The target is the pectinesterase inhibitor domain-containing protein from Oleaceae.

Target sequence: MLIRNSLQAPSKIRFTSAETDMKASDLVSDICSKTRNKSTCLQVLSHKHGANLLEIAHTLTENAQTSAVLAYDTVQVLVKLTKNSSLKERYRSCLGNYVRAIDGVAEWKQYLTQENYQNLPSIADAILKETESCDNKFEQPPSEPSQLKRGTQFFEDICSILMVVSNRLIGGIV

Starting binder sequence: SIFEIFAEIALFLVRRRRRADDDDDDDDALERVARQLRKLFRQLLGDENVDEIVDKIIEKIKAMNQ

Predicted structure:
Amino acid sequence: MLIRNSLQAPSKIRFTSAETDMKASDLVSDICSKTRNKSTCLQVLSHKHGANLLEIAHTLTENAQTSAVLAYDTVQVLVKLTKNSSLKERYRSCLGNYVRAIDGVAEWKQYLTQENYQNLPSIADAILKETESCDNKFEQPPSEPSQLKRGTQFFEDICSILMVVSNRLIGGIV
Amino acid sequence: SIFEIFAEIALFLVRRRRRADDDDDDDDALERVARQLRKLFRQLLGDENVDEIVDKIIEKIKAMNQ
């Protein structure tokens, strides 16, 4: 009978109970809908349905730290194994980008922990620009043969999540 | 999927090591990559059977390309 009520009545009773259960899912879903790659975001945050914004942010620092170090270590192997001098030098240049990305993630974590959110978007943007700078080094031939771009794309997608979360933290939604 | 992305990167690194170099320093660098991959997969999937899953993916890719 509540369905008849034009309060959108079926919504209100159902949503009271379902909204409590869906509230955490809504936060993850809302964040991920605003990122560059929704699918990657949902996978990264798959265990954080039900979490609040700060729990999500701390999870992201761990994922971002591990994937930035992974990207650095991968590039380091590529420098050692690559014989083509042009590609080798581009990989060496990317090491600098990933050192700065690792430092940026540590800085992002530090500001998060201090509850000092104002700089978080600019830090996330700087990190993203470092990995894009690495990608741009391979726009000209010879083509990058190692699938590194797929790994850097994953890290860029994490940086997109950091940005969305940064903006929400400044907006005071926790 | 994320697993496929990093499996392809790992396969490329293993193939390149096998083809070109006998340098022991390359083994240390590949070990660091493997440690970070396992750590990332634990973060994304939880702890159970991550090492087995990673090893199976690598083994299947090696078999397909040899």
């Amino acid at each position: 009978m509540l369905i008849r009520n034009s309060l959108q009545a079926p919504s209100k009773i159902r949503f009271t109970s379902a909204e409590t259960d869906m509230k955490a899912s809504d936060l993850v879903s809302d964040i991920c809908s605003k990122t560059r790659n929704k699918s990657t975001c949902l996978q990264v945050l798959s265990h954080k349905h039900g979490a609040n914004l700060l729990e999500i942010a701390h999870t992201l620092t761990e994922n971002a730290q591990t994937s930035a170090v992974l990207a650095y270590d991968t590039v380091q192997v590529l420098v050692k194994l690559t014989k083509n001098s042009s590609l080798k030098e581009r990989y060496r240049s990317c090491l600098g980008n990933y050192v700065r990305a690792i430092d940026g993630v540590a800085e992002w974590k530090q500001y998060l922990t201090q509850e000092n959110y104002q700089n978080l978007p600019s830090i996330a943007d700087a990190i993203l620009k470092e990995t894009e700078s690495c990608d741009n080094k391979f726009e000209q031939p010879p083509s990058e043969p190692s699938q590194l771009k797929r790994g850097t794309q994953f890290f860029e997608d994490i940086c997109s999540i950091l940005m969305v979360v940064s903006n929400r933290l400044i907006g005071g939604i926790v | 999927s994320i697993f496929e992305i990093f499996a392809e990167i790992a396969l490329f690194l293993v193939r390149r090591r096998r083809r070109a170099d006998d340098d022991d320093d390359d083994d240390d660098a590949l070990e660091r990559v493997a440690r970070q991959l396992r750590k990332l997969f634990r973060q994304l999937l939880g702890d159970e059977n991550v090492d087995e899953i990673v090893d199976k993916i690598i083994e299947k890719i090696k078999a397909m390309n040899q």

Every structure and every effect on binding described here is predicted by computation, not measured.

## Mutant 1: L30Y

L30Y is predicted to diminish binding sharply. In the parent, the best design so far, L30 lies in the binder's second helix and rests against target V77. The mutant has no reliable docked structure, so the cause can only be inferred: a bulky ring with a polar tip may fit poorly where two aliphatic side chains meet.

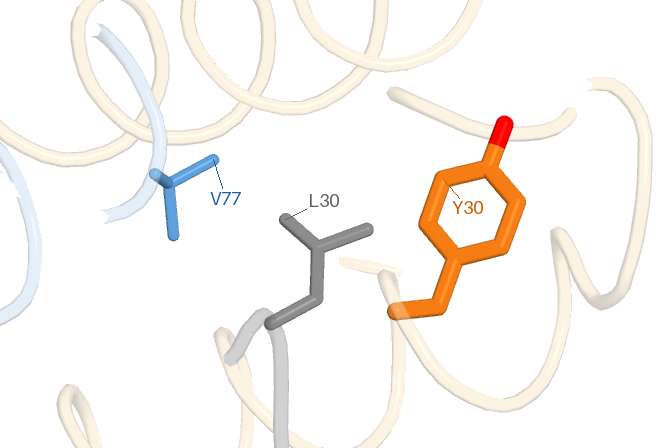
L30Y laid onto the parent's pose near target V77, with the old side chain gray, the new one orange and target residues blue. Here and below, any dashes link polar atoms that lie close in one sampled model; the text goes by what most predictions agree on, which may be fewer bonds.

## Mutant 2: Q43T

A large loss of binding is predicted for Q43T. Binder Q43, in the second helix, lies along target E62 and T66 and hydrogen-bonds to T66. Threonine is also polar, but short and branched near the backbone, and probably cannot span the same distance. The mutant finds no convincing pose.

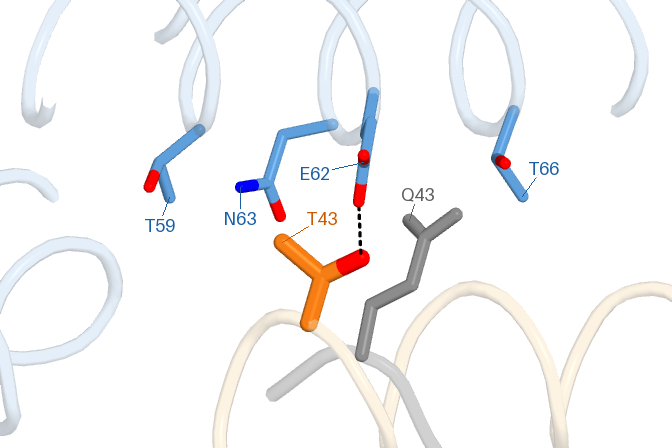
Q43T with target T59, E62, N63 and T66.

## Mutant 3: R16K

R16K is predicted to leave binding about the same. From the binder's first helix, R16 leans on target L81 and hydrogen-bonds to its backbone. Lysine gives up that bond but touches target L81 and T82, suggesting that the hydrocarbon stem matters more than the arginine tip.

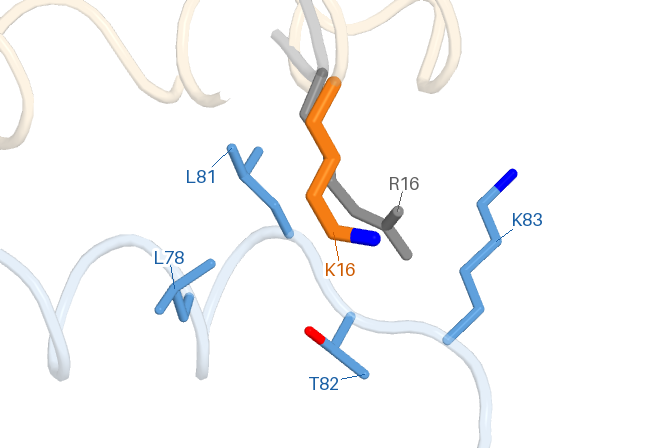
R16K with target L78, L81, T82 and K83.

## Mutant 4: R16F

Predicted binding also holds steady with R16F. Phenylalanine meets target L81 and T82 with neither a charge nor a side-chain hydrogen bond, so this site appears to require neither. R16 stays in the parent.

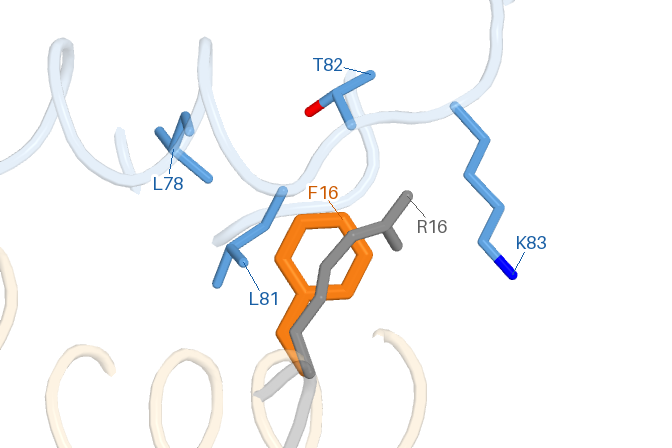
R16F with target L78, L81, T82 and K83.

## Mutant 5: R16K and A29R

Together, R16K and A29R are predicted to diminish binding greatly, and no dependable pose emerges. R16K alone was neutral, which points to A29R. Binder A29, in the second helix, sits against target K80, and an arginine there would plausibly bring two positive charges together.

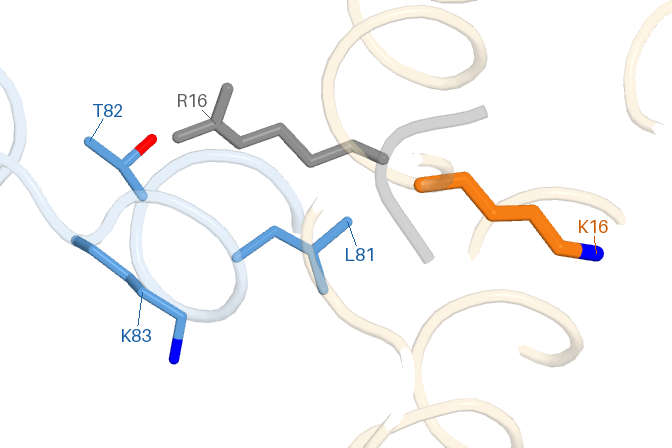
R16K laid onto the parent's pose beside target L81, T82 and K83.

## Mutant 6: V33A

V33A is predicted to diminish binding severely. Binder V33, in the second helix, presses against target D73. Trimming it to alanine may leave a gap between the helices, although the mutant docks too uncertainly to show one.

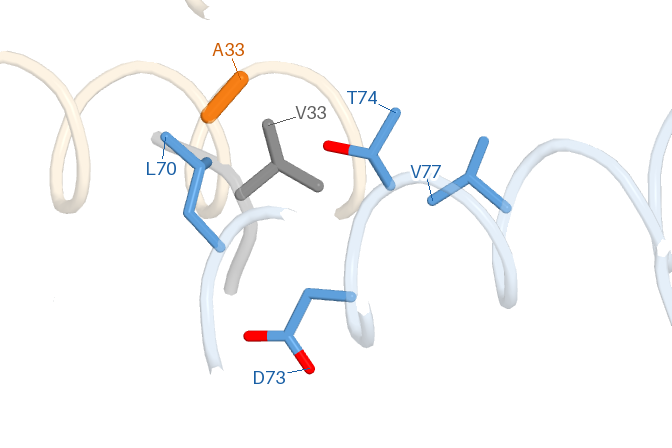
V33A laid onto the parent's pose beside target L70, D73, T74 and V77.

## Mutant 7: V33E and Q43M

Pairing V33E with Q43M brings a steep drop in predicted binding, again without a credible pose. Glutamate at binder position 33 would face the like charge of target D73, while methionine at 43 cannot keep glutamine's hydrogen bond to target T66. This mutant alone cannot divide the blame.

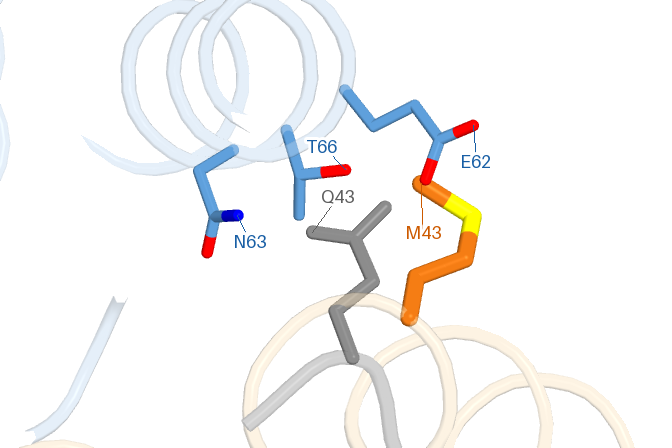
Q43M with target E62, N63 and T66.

## Mutant 8: L30Q

L30Q is predicted to diminish binding strongly, and the binder has no settled placement. Glutamine is close to leucine in size but offers a polar amide to target V77. Taken with L30Y, this suggests that the position needs a compact, wholly nonpolar side chain.

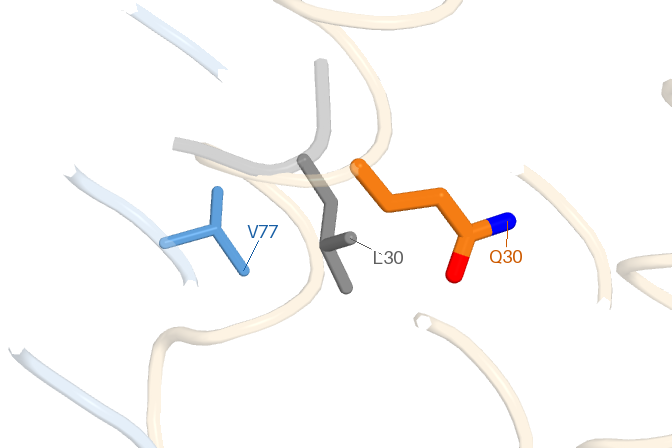
L30Q with target V77.

## Mutant 9: L37I

L37I is predicted to boost binding, and the mutant becomes the parent. Binder position 37, in the second helix, touches target L70 before and after, so the contacts do not explain the gain. Moving the branch nearer the backbone may give a closer nonpolar fit.

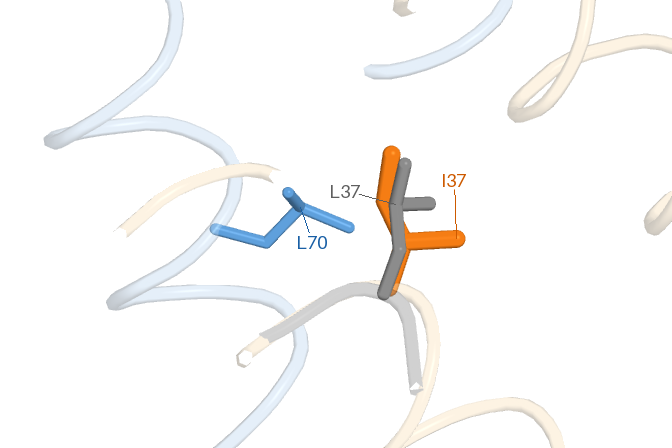
L37I with target L70.

## Mutant 10: R16L

The prediction for R16L is a boost in binding, and it is carried forward alongside L37I. In this parent, binder R16 only leans on target L81, without its earlier hydrogen bond. Leucine keeps that contact with a short, nonpolar side chain. Since phenylalanine brought no gain in the starting design, shape may count as well as hydrophobicity.

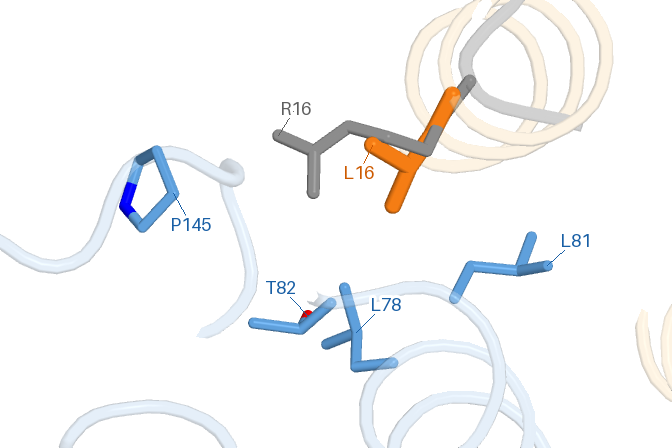
R16L with target L78, L81, T82 and P145.

## Mutant 11: I2M and I5Y

I2M and I5Y, both in the first helix, are together predicted to diminish binding greatly. In the parent, binder I2 touches target Q43 and F154, and I5 lies against target R150. M2 keeps only target Q43, adding a backbone hydrogen bond, while Y5 leaves R150 to touch F154 and hydrogen-bond to its backbone.

Further along, binder F6, I9 and F12 lose target G151, Q147 and P145 respectively. Binder F12 picks up target Q147, and binder A29 meets target K80. The new interactions seem not to repay the disturbed seating of the helix, though neither mutation can be singled out.

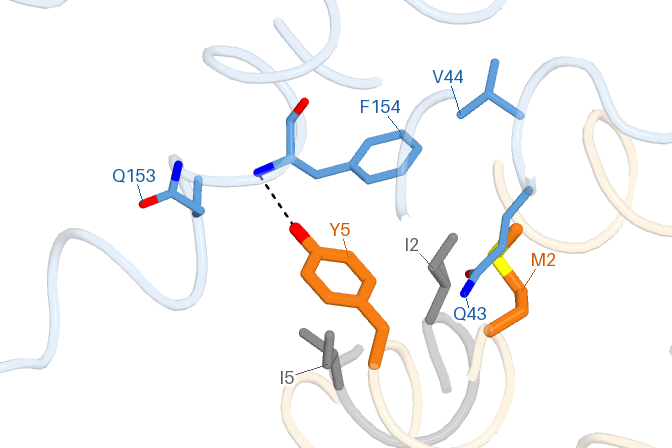
I2M and I5Y with target Q43, V44, Q153 and F154, the old binder laid onto the new pose.

## Mutant 12: I9L

I9L is predicted to diminish binding. In the first helix, binder I9 rests on target Q147, whereas leucine reaches R150 and G151 and the pose shifts. Binder F6 loses target G151, and binder Q43 trades its backbone bond to target E62 and its packing against T66 for a hydrogen bond to N63. Binder F12 takes up target Q147, and I2 gains a backbone bond to target Q43. Leucine may be intruding on the space that F6 uses.

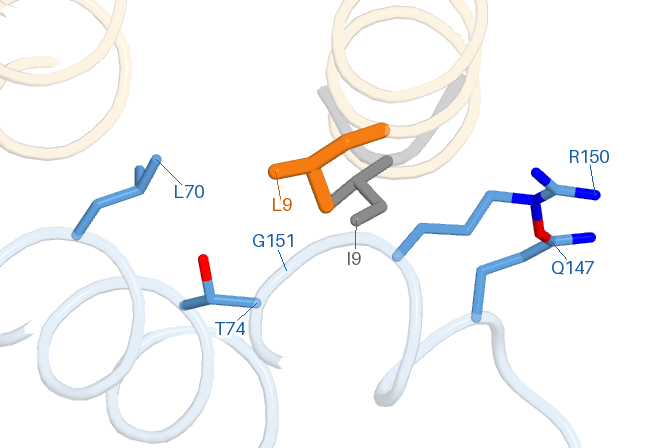
I9L with target L70, T74, Q147, R150 and G151.

## Mutant 13: I37M

I37M makes little difference to predicted binding, so isoleucine stays. Methionine still meets target L70. Being unbranched, it also shows that a branch near the backbone is unlikely to be the whole explanation for isoleucine's advantage over leucine.

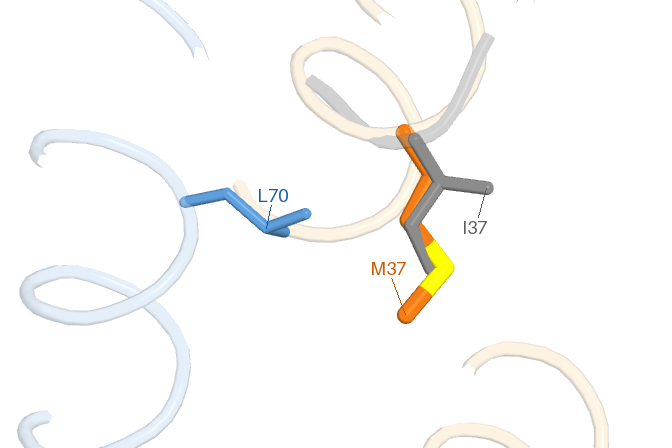
I37M with target L70.

## Mutant 14: F12Y and I37V

With F12Y and I37V combined, predicted binding is essentially unchanged, and neither is kept. In the first helix, Y12 covers target L78, P145 and S146 just as phenylalanine does, and V37 still reaches target L70. Binder L45 gains a backbone hydrogen bond to target H47. Both mutations appear tolerated, although opposing effects could cancel.

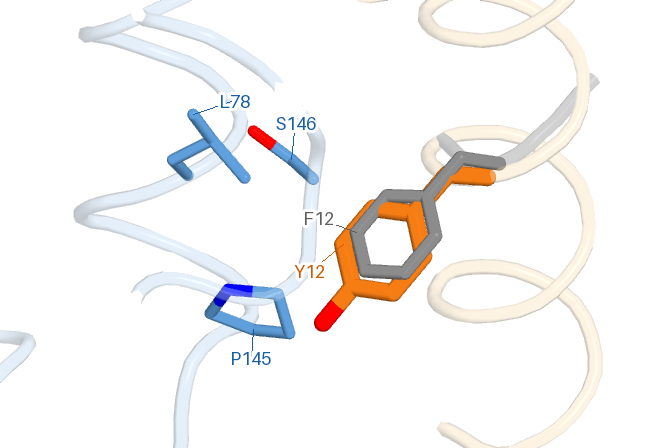
F12Y with target L78, P145 and S146.

## Mutant 15: Q43M

On its own, Q43M is predicted to leave binding much as it was, and the parent stands. Methionine loses the hydrogen bonds from binder Q43 to target T66 and the E62 backbone, but still lies along E62, N63 and T66. Binder F3 also gains contact with target Q43. A long, flexible chain seems sufficient here, which casts suspicion on V33E in mutant 7, although the parent differed.

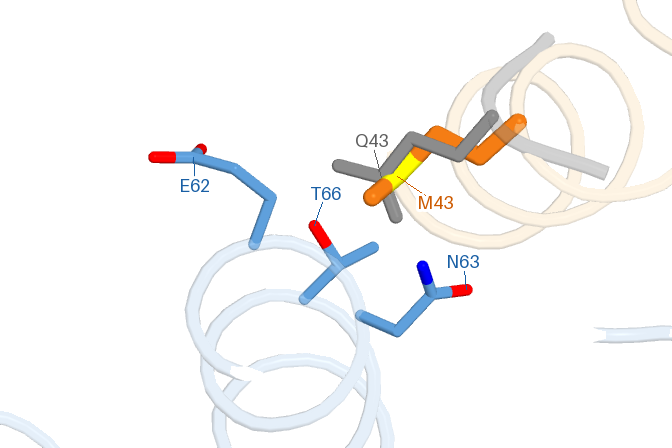
Q43M with target E62, N63 and T66.

## Mutant 16: Q43H

Q43H is predicted to diminish binding sharply. Histidine retains the hydrogen bond to target T66 and still touches E62, but loses N63 and the bond to the E62 backbone. Binder F6 also parts from target G151. Glutamine and methionine are tolerated while threonine and histidine are not, so reach and flexibility probably outweigh hydrogen bonding.

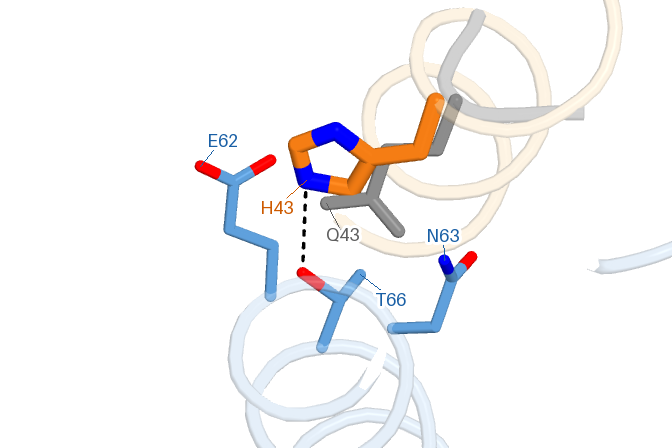
Q43H with target E62, N63 and T66.

## Mutant 17: F6V

A large fall in binding is predicted for F6V. The ring of binder F6 spans target L70, G151 and F154, whereas valine holds no lasting contact. The pose shifts, and binder I2, I5 and I9 lose target F154, R150 and Q147 respectively. New contacts, including binder I5 with target F154 and binder F12 with target T74, do not compensate. The ring probably anchors the first helix by filling the space over the target's glycine.

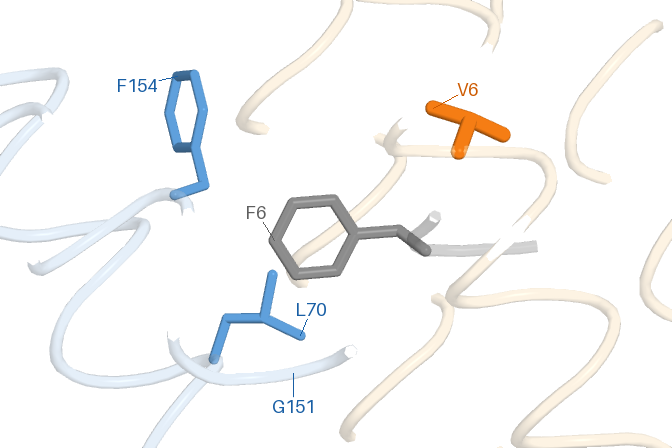
F6V with target L70, G151 and F154.

## Mutant 18: L44E

L44E is predicted to diminish binding severely, leaving no trustworthy pose. Binder L44, late in the second helix, nestles against target V44 and forms a backbone hydrogen bond to H47. Glutamate could in principle keep that bond, so the likelier problem is a charge placed against a nonpolar surface.

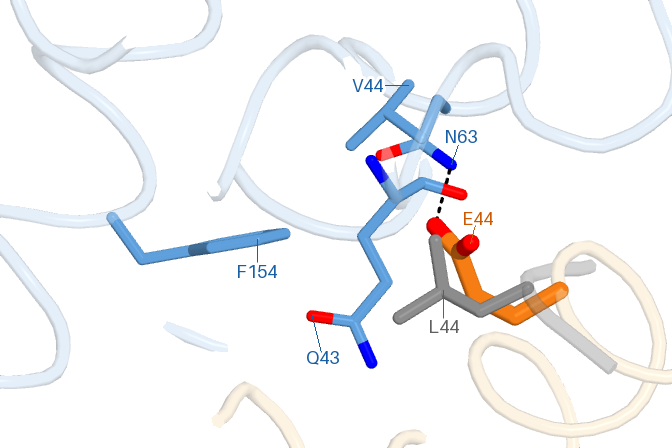
L44E with target Q43, V44, N63 and F154.

## Mutant 19: F12Y and A29M

F12Y and A29M together are predicted to boost binding, and both are kept. Binder Y12 preserves the contacts with target L78, P145 and S146. In the parent, A29 only grazes target V77, whereas methionine stretches across Q76, V77 and K80 without arginine's charge. Binder L45 again gains its backbone bond to target H47. The wider coverage makes A29M a plausible source of the gain, but neither mutation is tested alone.

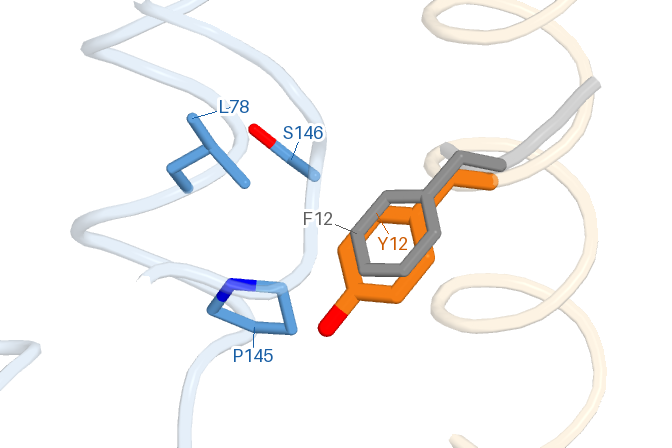
F12Y with target L78, P145 and S146.

## What the target favors

The best design carries F12Y, R16L, A29M and L37I. It is predicted to bind far better than the starting binder, with a confidently modelled interface.

Final binder sequence: SIFEIFAEIALYLVRLRRRADDDDDDDDMLERVARQIRKLFRQLLGDENVDEIVDKIIEKIKAMNQ

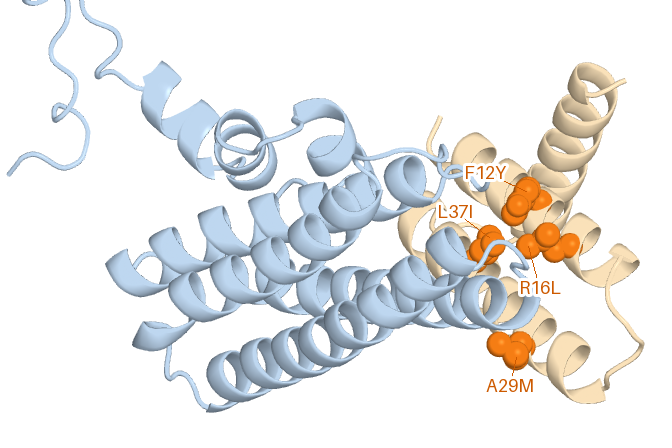
The final complex, with the target pale blue, the binder pale orange and the side chains changed from the start as orange spheres.

The predictions favor two helices that present well-fitted, largely nonpolar faces. On the first, they favor a large ring at binder position 6 over target L70, G151 and F154, and isoleucine at 9 beside target Q147. Either phenylalanine or tyrosine suits position 12 against target L78, P145 and S146, and leucine suits 16 against target L81.

On the second helix, they favor leucine at 30 against target V77, valine at 33 against D73, isoleucine or methionine at 37 against L70, and leucine at 44 against V44. Position 43 prefers a long, flexible chain along target E62 and T66, and methionine at 29 is favored in combination with Y12. Binder E8 forms a salt bridge with target R150, and binder D23 and D26 with target K80, though none of these is tested by mutation.

The predictions argue against shrinking binder positions 6 or 33, putting polar or charged groups at 30 or 44, placing threonine or histidine at 43, and replacing I2 and I5 together with methionine and tyrosine. Less directly, they warn against like charges facing target D73 or K80. Even isomers deserve separate tests, since isoleucine is predicted to outperform leucine at both 9 and 37.